# A nanobody against a DUF5753 domain from bacterium HR23

Our target was a DUF5753 domain-containing protein from bacterium HR23: MGRDLDGFCRRLVKKGMAGKASPGRIALEFVDYFALSTYPHLMELHQVLREAGVGELRAERLPSGLRGLHFSYGPDGGDPTILYEQEQWTGAQEHSILHEAYEIIQERLALLVPGY

Our starting binder was this nanobody: DVQLVESGGGLVQPGGSLRLSCAASGRTISNYPMGWFRQAPGKAREFVVAIFRDGSTYDAVSLEGRFTISRDNAKNTVYLQINSLRPEDTAVYYCASWTLTPVHFSISSGSADYWGQGTLVTVSS

Predicted structure:
Amino acid sequence: MGRDLDGFCRRLVKKGMAGKASPGRIALEFVDYFALSTYPHLMELHQVLREAGVGELRAERLPSGLRGLHFSYGPDGGDPTILYEQEQWTGAQEHSILHEAYEIIQERLALLVPGY
Amino acid sequence: DVQLVESGGGLVQPGGSLRLSCAASGRTISNYPMGWFRQAPGKAREFVVAIFRDGSTYDAVSLEGRFTISRDNAKNTVYLQINSLRPEDTAVYYCASWTLTPVHFSISSGSADYWGQGTLVTVSS
Repeated sequence: MGRDLDGFCRRLVKKGMAGKASPGRIALEFVDYFALSTYPHLMELHQVLREAGVGELRAERLPSGLRGLHFSYGPDGGDPTILYEQEQWTGAQEHSILHEAYEIIQERLALLVPGY
Repeated sequence: DVQLVESGGGLVQPGGSLRLSCAASGRTISNYPMGWFRQAPGKAREFVVAIFRDGSTYDAVSLEGRFTISRDNAKNTVYLQINSLRPEDTAVYYCASWTLTPVHFSISSGSADYWGQGTLVTVSS
């Protein structure tokens, strides 16, 4: 089994980081676990996150001023989907993707850790 | 008190169509994201489609266009039109409403603030 979001969440739980580590420390762990560049580019994020179990990751025109949007269950009923606003600068797109991935991680940690 | 009441479920044959309704009270639906989820027996509740304040819609189930959300703001009611029904569409369908519209938004069963009781759709071949 390759490196995926569930494996990452289990690693955080094993290290005692769930609910106790800062977002910055979780981000460093994320970069290490997925072997990302410190400032990952859009293409790198697409490749890594799709291999990690994000079923769909795409730019789209989002409603109501949203910069990012994710579904816990993707179009095929399993893997999450991440959408990010297409009419923002590339750096903002990368930030939006990482923010949605972080939110998915938090949702999964809440399922793994009682009282989270 | 926000209440969501689904109706319109029932037994249909494959290939048929069905329109579900969600009558809302306690909030004006045009001001909040509204959506539909479904839960088949033994499965997790899954997202079907949502409509946002500006009328934009997003579906997570199929790109085939079989599931269409709409609303009638005068009746404070949200609809789900399901066409070309298949046995795998058999599920309890739930109406949901979200309170917050942040810059980043999660569409999941865990993020919805209000739920209806559900309406059962059975597709039998």

Every structure and binding outcome here was computed, and none was measured. Residues are numbered sequentially along each chain, without an antibody numbering scheme.

The site centred on the target's strand from Gly68 to Ser72, which paired with the nanobody's CDR3 through backbone hydrogen bonds. On one side, the target's Pro63, Leu66, Leu69, Phe71 and Leu83 formed a hydrophobic patch. On the other, its helices presented Glu100 and Glu107.

Each trial mutated the best nanobody so far, which we will call the reference.

## The hydrophobic patch and the strand

In trial 1, a variant with tyrosine 58 to alanine and aspartate 59 to glutamate, both in CDR2, was scored against the reference. Its predicted binding was worse. Tyr58 had rested against the target's Pro63, Leu69, Phe71 and Leu83, while Asp59 had made no lasting contact. The variant could not be placed reliably. Losing the ring was the likelier cause, though the two mutations were not separated.

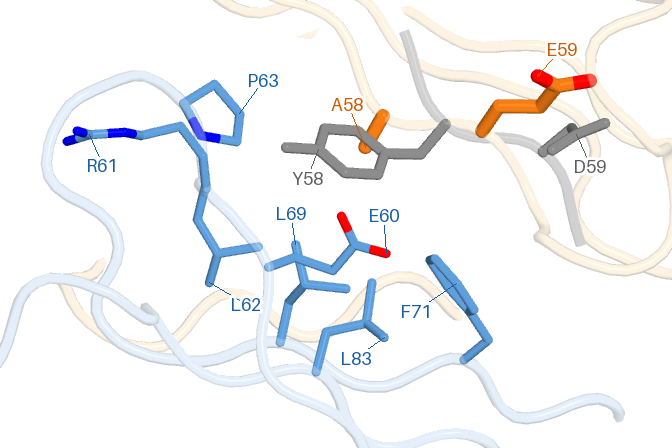
Tyrosine 58 to alanine and aspartate 59 to glutamate near the target's Pro63, Leu69 and Phe71, with old side chains gray, new ones orange and target residues blue. Dashes in these pictures mark polar contacts in a single prediction; only those that persist from model to model count as bonds in the text.

In trial 2, computed affinity after valine 103 to serine, in CDR3, stood about level with the reference. Both residues touched the target's Arg67 and hydrogen-bonded to it backbone to backbone, and serine added a similar bond to Gly68. The position seemed to work mainly through its main chain. We kept the starting design.

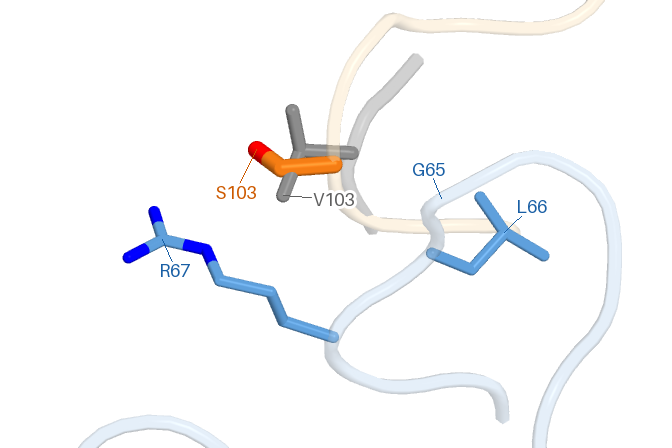
Valine 103 to serine beside the target's Leu66 and Arg67.

Trial 3 combined phenylalanine 52 to leucine in CDR2 with phenylalanine 105 to isoleucine in CDR3. As far as predicted binding went, this was roughly neutral. Leu52 kept the target's Pro63 but lost Leu66, and Ile105 kept Leu66 and the strand bonds but lost Leu69. New contacts elsewhere, including a hydrogen bond from the binder's Ser108 to the target's Glu107, may have compensated. Neither mutation was retained.

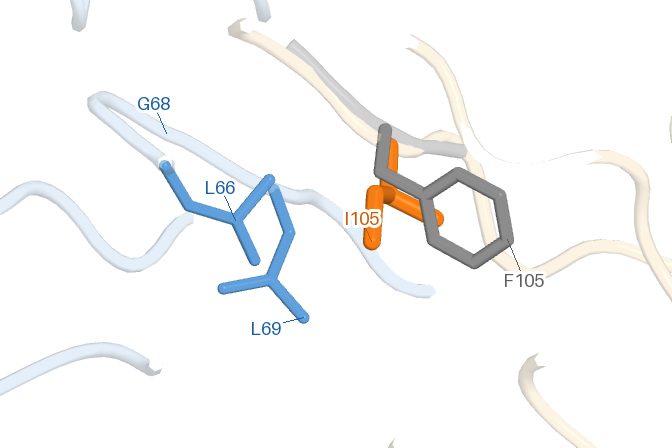
Phenylalanine 105 to isoleucine near the target's Leu66, Gly68 and Leu69.

In trial 4, given isoleucine 107 to arginine in CDR3, modelled binding dropped. Ile107 had lain against the target's Leu69 and Phe71, its backbone paired with His70 and Ser72. With arginine, no dependable binding position emerged, probably because a long, charged side chain suited this oily surface poorly.

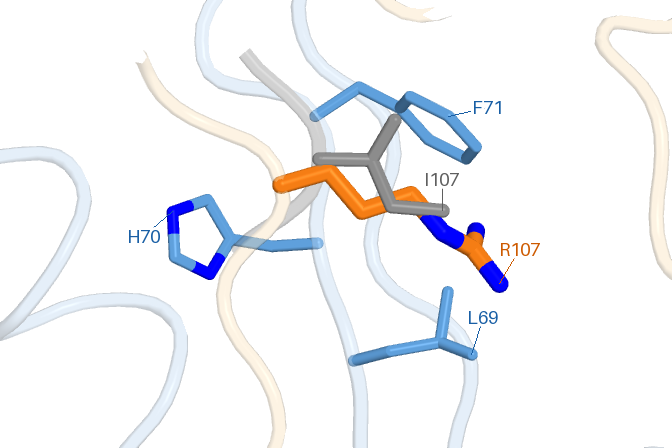
Isoleucine 107 to arginine at the target's Leu69, His70 and Phe71.

## Around the target's Pro63 and its helices

Trial 5 brought serine 56 to isoleucine in CDR2 and serine 108 to threonine in CDR3. Following these, predicted binding was enhanced. Residue 56 met the target's Pro63 before and after, but isoleucine plausibly offered the proline ring more nonpolar surface. Thr108, like the serine, only grazed the target's Glu107. Neither mutation could be credited alone, and the pair entered the reference.

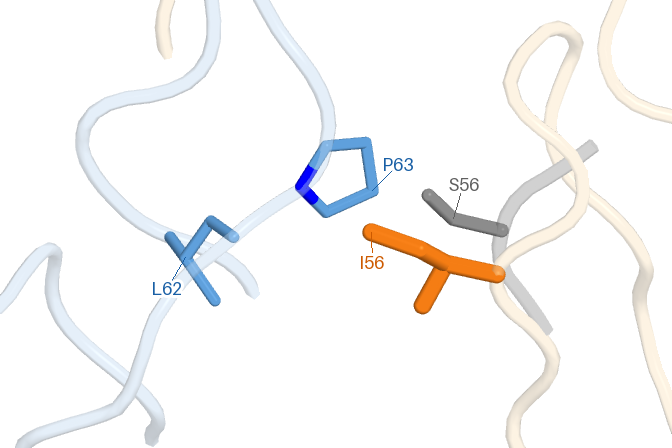
Serine 56 to isoleucine beside the target's Leu62 and Pro63.

Trial 6 made phenylalanine 52 to tryptophan, serine 106 to phenylalanine and threonine 108 to lysine. After these, the expected affinity was far lower. Phe52 had touched the target's Pro63, Ser106 in CDR3 had hydrogen-bonded to His70 and Glu107, and Thr108 had brushed Glu107. The variant found no credible pose. A bulky ring in place of the small hydroxyl side chain was one suspect, but all three residues had grown.

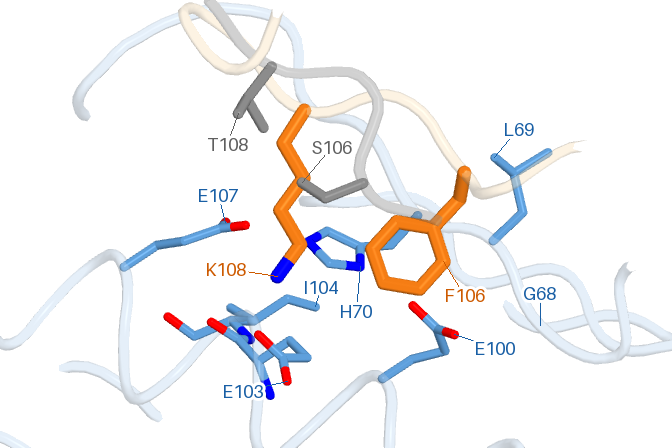
Serine 106 to phenylalanine and threonine 108 to lysine, laid onto the earlier design's pose near the target's His70, Glu103 and Glu107.

In trial 7, we scored aspartate 54 to histidine, leucine 100 to tryptophan and isoleucine 107 to methionine together. Predicted binding was much worse. Asp54, in CDR2, had touched the target's Pro63 and hydrogen-bonded to the Ser64 backbone. Ile107 had covered the target's Leu69 and Phe71, while Leu100, in CDR3, had no consistent partner. The variant's placement was too uncertain to show which change mattered.

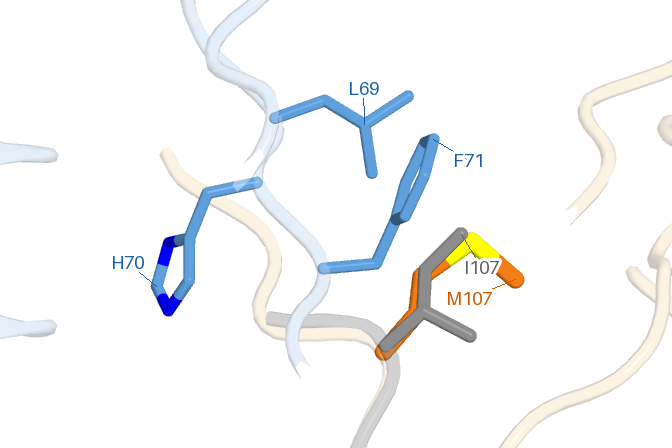
Isoleucine 107 to methionine at the target's Leu69, His70 and Phe71.

In trial 8, computed affinity after phenylalanine 52 to leucine, now on its own, stood above that of the reference. Either side chain reached only the target's Pro63, and the binder's Ser106 lost its hold on the target's His70, so the contacts did not explain the gain. Leu52 was carried forward.

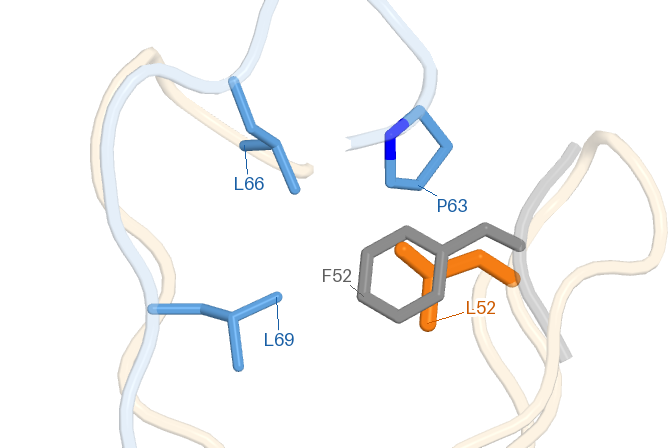
Phenylalanine 52 to leucine near the target's Pro63, Leu66 and Leu69.

## CDR3 along the strand

Trial 9 paired proline 102 to arginine with threonine 108 to serine, restoring the original residue there. For predicted binding, this was beneficial. Arg102, like the proline, hardly reached the target's Leu66, but Ser108 now hydrogen-bonded to Glu107. The binder's Ser106 regained its bond to the target's His70, and its Leu100 settled against Leu66. Removing proline may have let the loop seat better, though that was not tested separately. This became the reference.

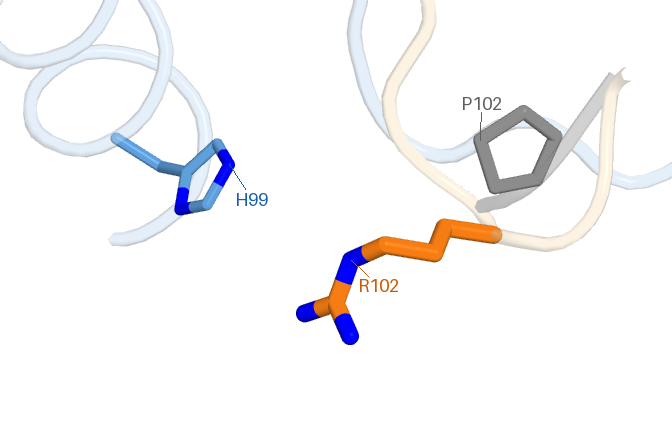
Proline 102 to arginine with the target's His99.

In trial 10, given arginine 53 to leucine in CDR2 and isoleucine 107 to valine, modelled binding dropped sharply. Residue 53 only skimmed the target's Ser64 in either form. Val107 kept Ile107's contact with the target's Phe71 and backbone bond to His70, and added Leu69 and a bond to Ser72. Those contacts did not account for the loss: touching more of the target was no guarantee of a better prediction.

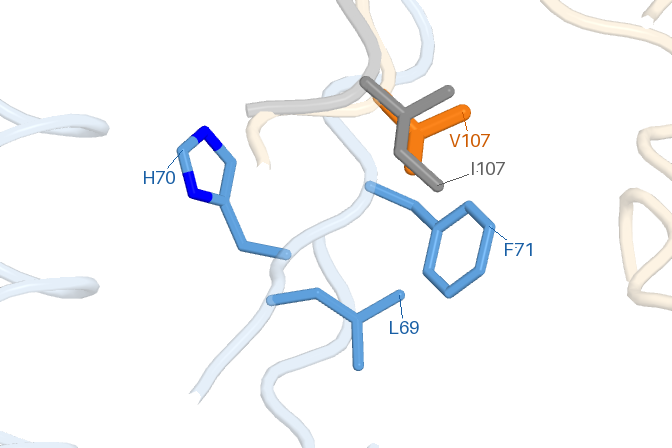
Isoleucine 107 to valine at the target's Leu69, His70 and Phe71.

Trial 11 introduced leucine 100 to proline and arginine 102 to leucine. Following these, predicted binding was greatly reduced. Pro100 gave up the leucine's contact with the target's Leu66, while residue 102 stayed peripheral. Despite new packing elsewhere, the binder's Asp54 lost its hydrogen bonds to the target's Ser64. Proline may have reshaped the loop, but its effect was not isolated.

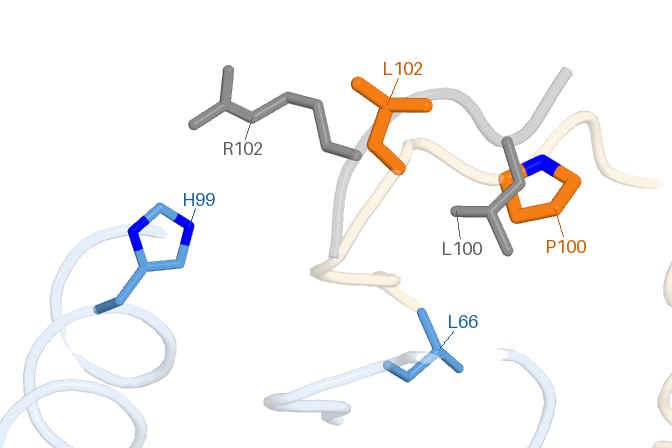
Leucine 100 to proline and arginine 102 to leucine near the target's Leu66 and His99.

In trial 12, after isoleucine 107 to proline, the computed affinity was far lower. Proline still touched the target's Phe71, but the backbone bond to His70 disappeared and the nanobody shifted. Proline has no amide hydrogen to donate and restricts the main chain, so it probably disrupted the strand pairing.

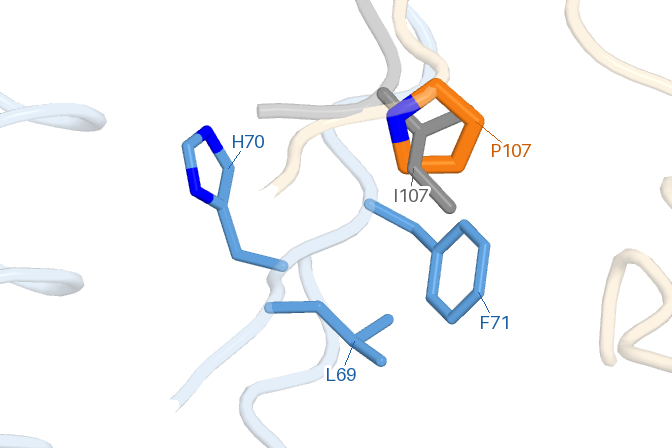
Isoleucine 107 to proline at the target's Leu69, His70 and Phe71.

## Leu66 and the surrounding target loop

In trial 13, we scored leucine 52 to phenylalanine, valine 103 to serine and phenylalanine 105 to leucine together. Predicted binding was better. The restored Phe52 reached beyond the target's Pro63 to Leu66 and Leu69. Leu105 added Leu69 to its Leu66 contact, and both it and Ser103 preserved their backbone bonds. Hydrogen bonds to the target's Glu107 were lost, but fuller hydrophobic packing may have outweighed them. All three mutations went forward.

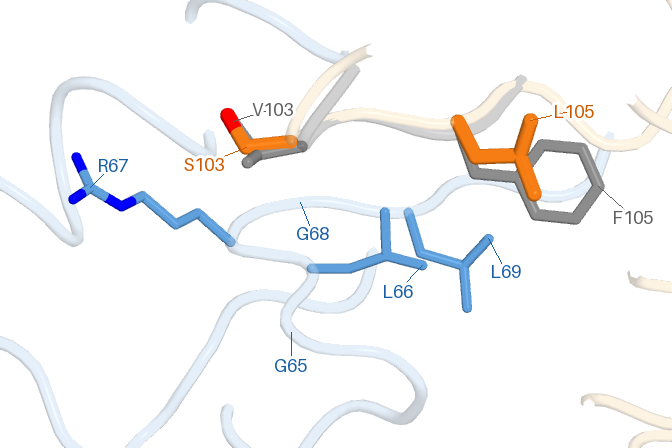
Phenylalanine 105 to leucine and valine 103 to serine along the target's Gly65 to Leu69.

In trial 14, expected affinity after aspartate 54 to arginine and leucine 100 to threonine stood below that of the reference. Arg54 lost the aspartate's contact with the target's Pro63 and its bond to the Ser64 backbone. The smaller, more polar Thr100 scarcely reached Leu66, where leucine had packed. Either loss could have contributed.

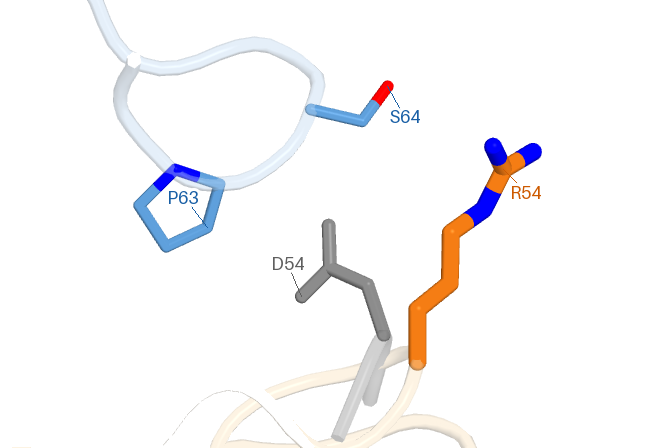
Aspartate 54 to arginine beside the target's Pro63 and Ser64.

Trial 15 combined phenylalanine 52 to leucine, isoleucine 56 to valine and serine 103 to threonine. For predicted binding, this was detrimental. Val56 still met the target's Pro63, and Thr103 kept the serine's contacts. But Leu52 reached only Pro63, giving up Leu66 and Leu69, and the binder's Leu100 also left Leu66. Thinner coverage of the patch was a plausible cause. Since Leu52 had helped in trial 8, its value may have depended on its neighbours.

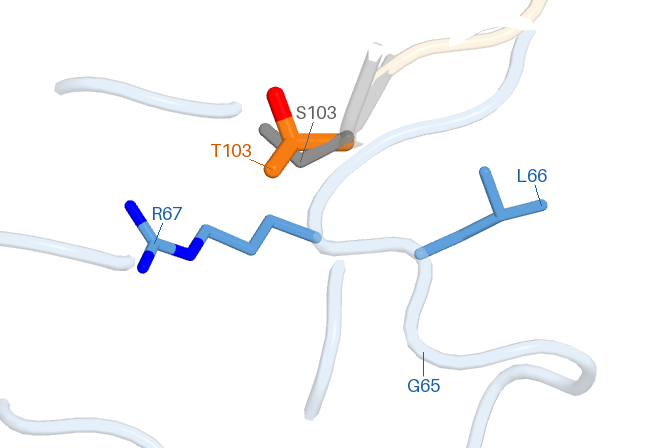
Serine 103 to threonine beside the target's Leu66 and Arg67.

## The whole interface

The best design came from trial 13: DVQLVESGGGLVQPGGSLRLSCAASGRTISNYPMGWFRQAPGKAREFVVAIFRDGITYDAVSLEGRFTISRDNAKNTVYLQINSLRPEDTAVYYCASWTLTRSHLSISSGSADYWGQGTLVTVSS

It differed from the start by serine 56 to isoleucine, proline 102 to arginine, valine 103 to serine and phenylalanine 105 to leucine. Its predicted binding was far better, and its interface was modelled with confidence.

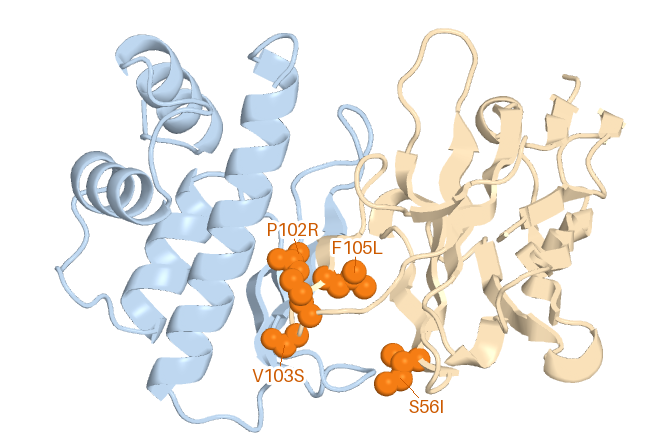
The final complex, with the target pale blue, the binder pale orange and side chains that differ from the start as orange spheres.

So what did this target want? The predictions favored a CDR3 paired with the target's backbone from Arg67 to Ser72, through binder positions 103, 105 and 107. Serine or valine served at 103, the best design had leucine at 105, and every variant replacing Ile107 fared worse. Between them, the binder's Ser106 lay against the target's His70, and His104, never mutated, hydrogen-bonded to the target's Glu100.

The predictions also favored nonpolar cover for the target's hydrophobic patch, supplied by the binder's Phe47, Ile56, Tyr58, Leu100 and, alongside Leu105, Phe52. At the rim, the binder's Asp54 offered a hydrogen-bond acceptor to the target's Ser64 backbone.

The clearest things to avoid were arginine and proline at binder position 107. With less certainty, because these came in combination, the predictions also disfavored removing the ring at 58, adding bulk at 106, and replacing Asp54 or Leu100.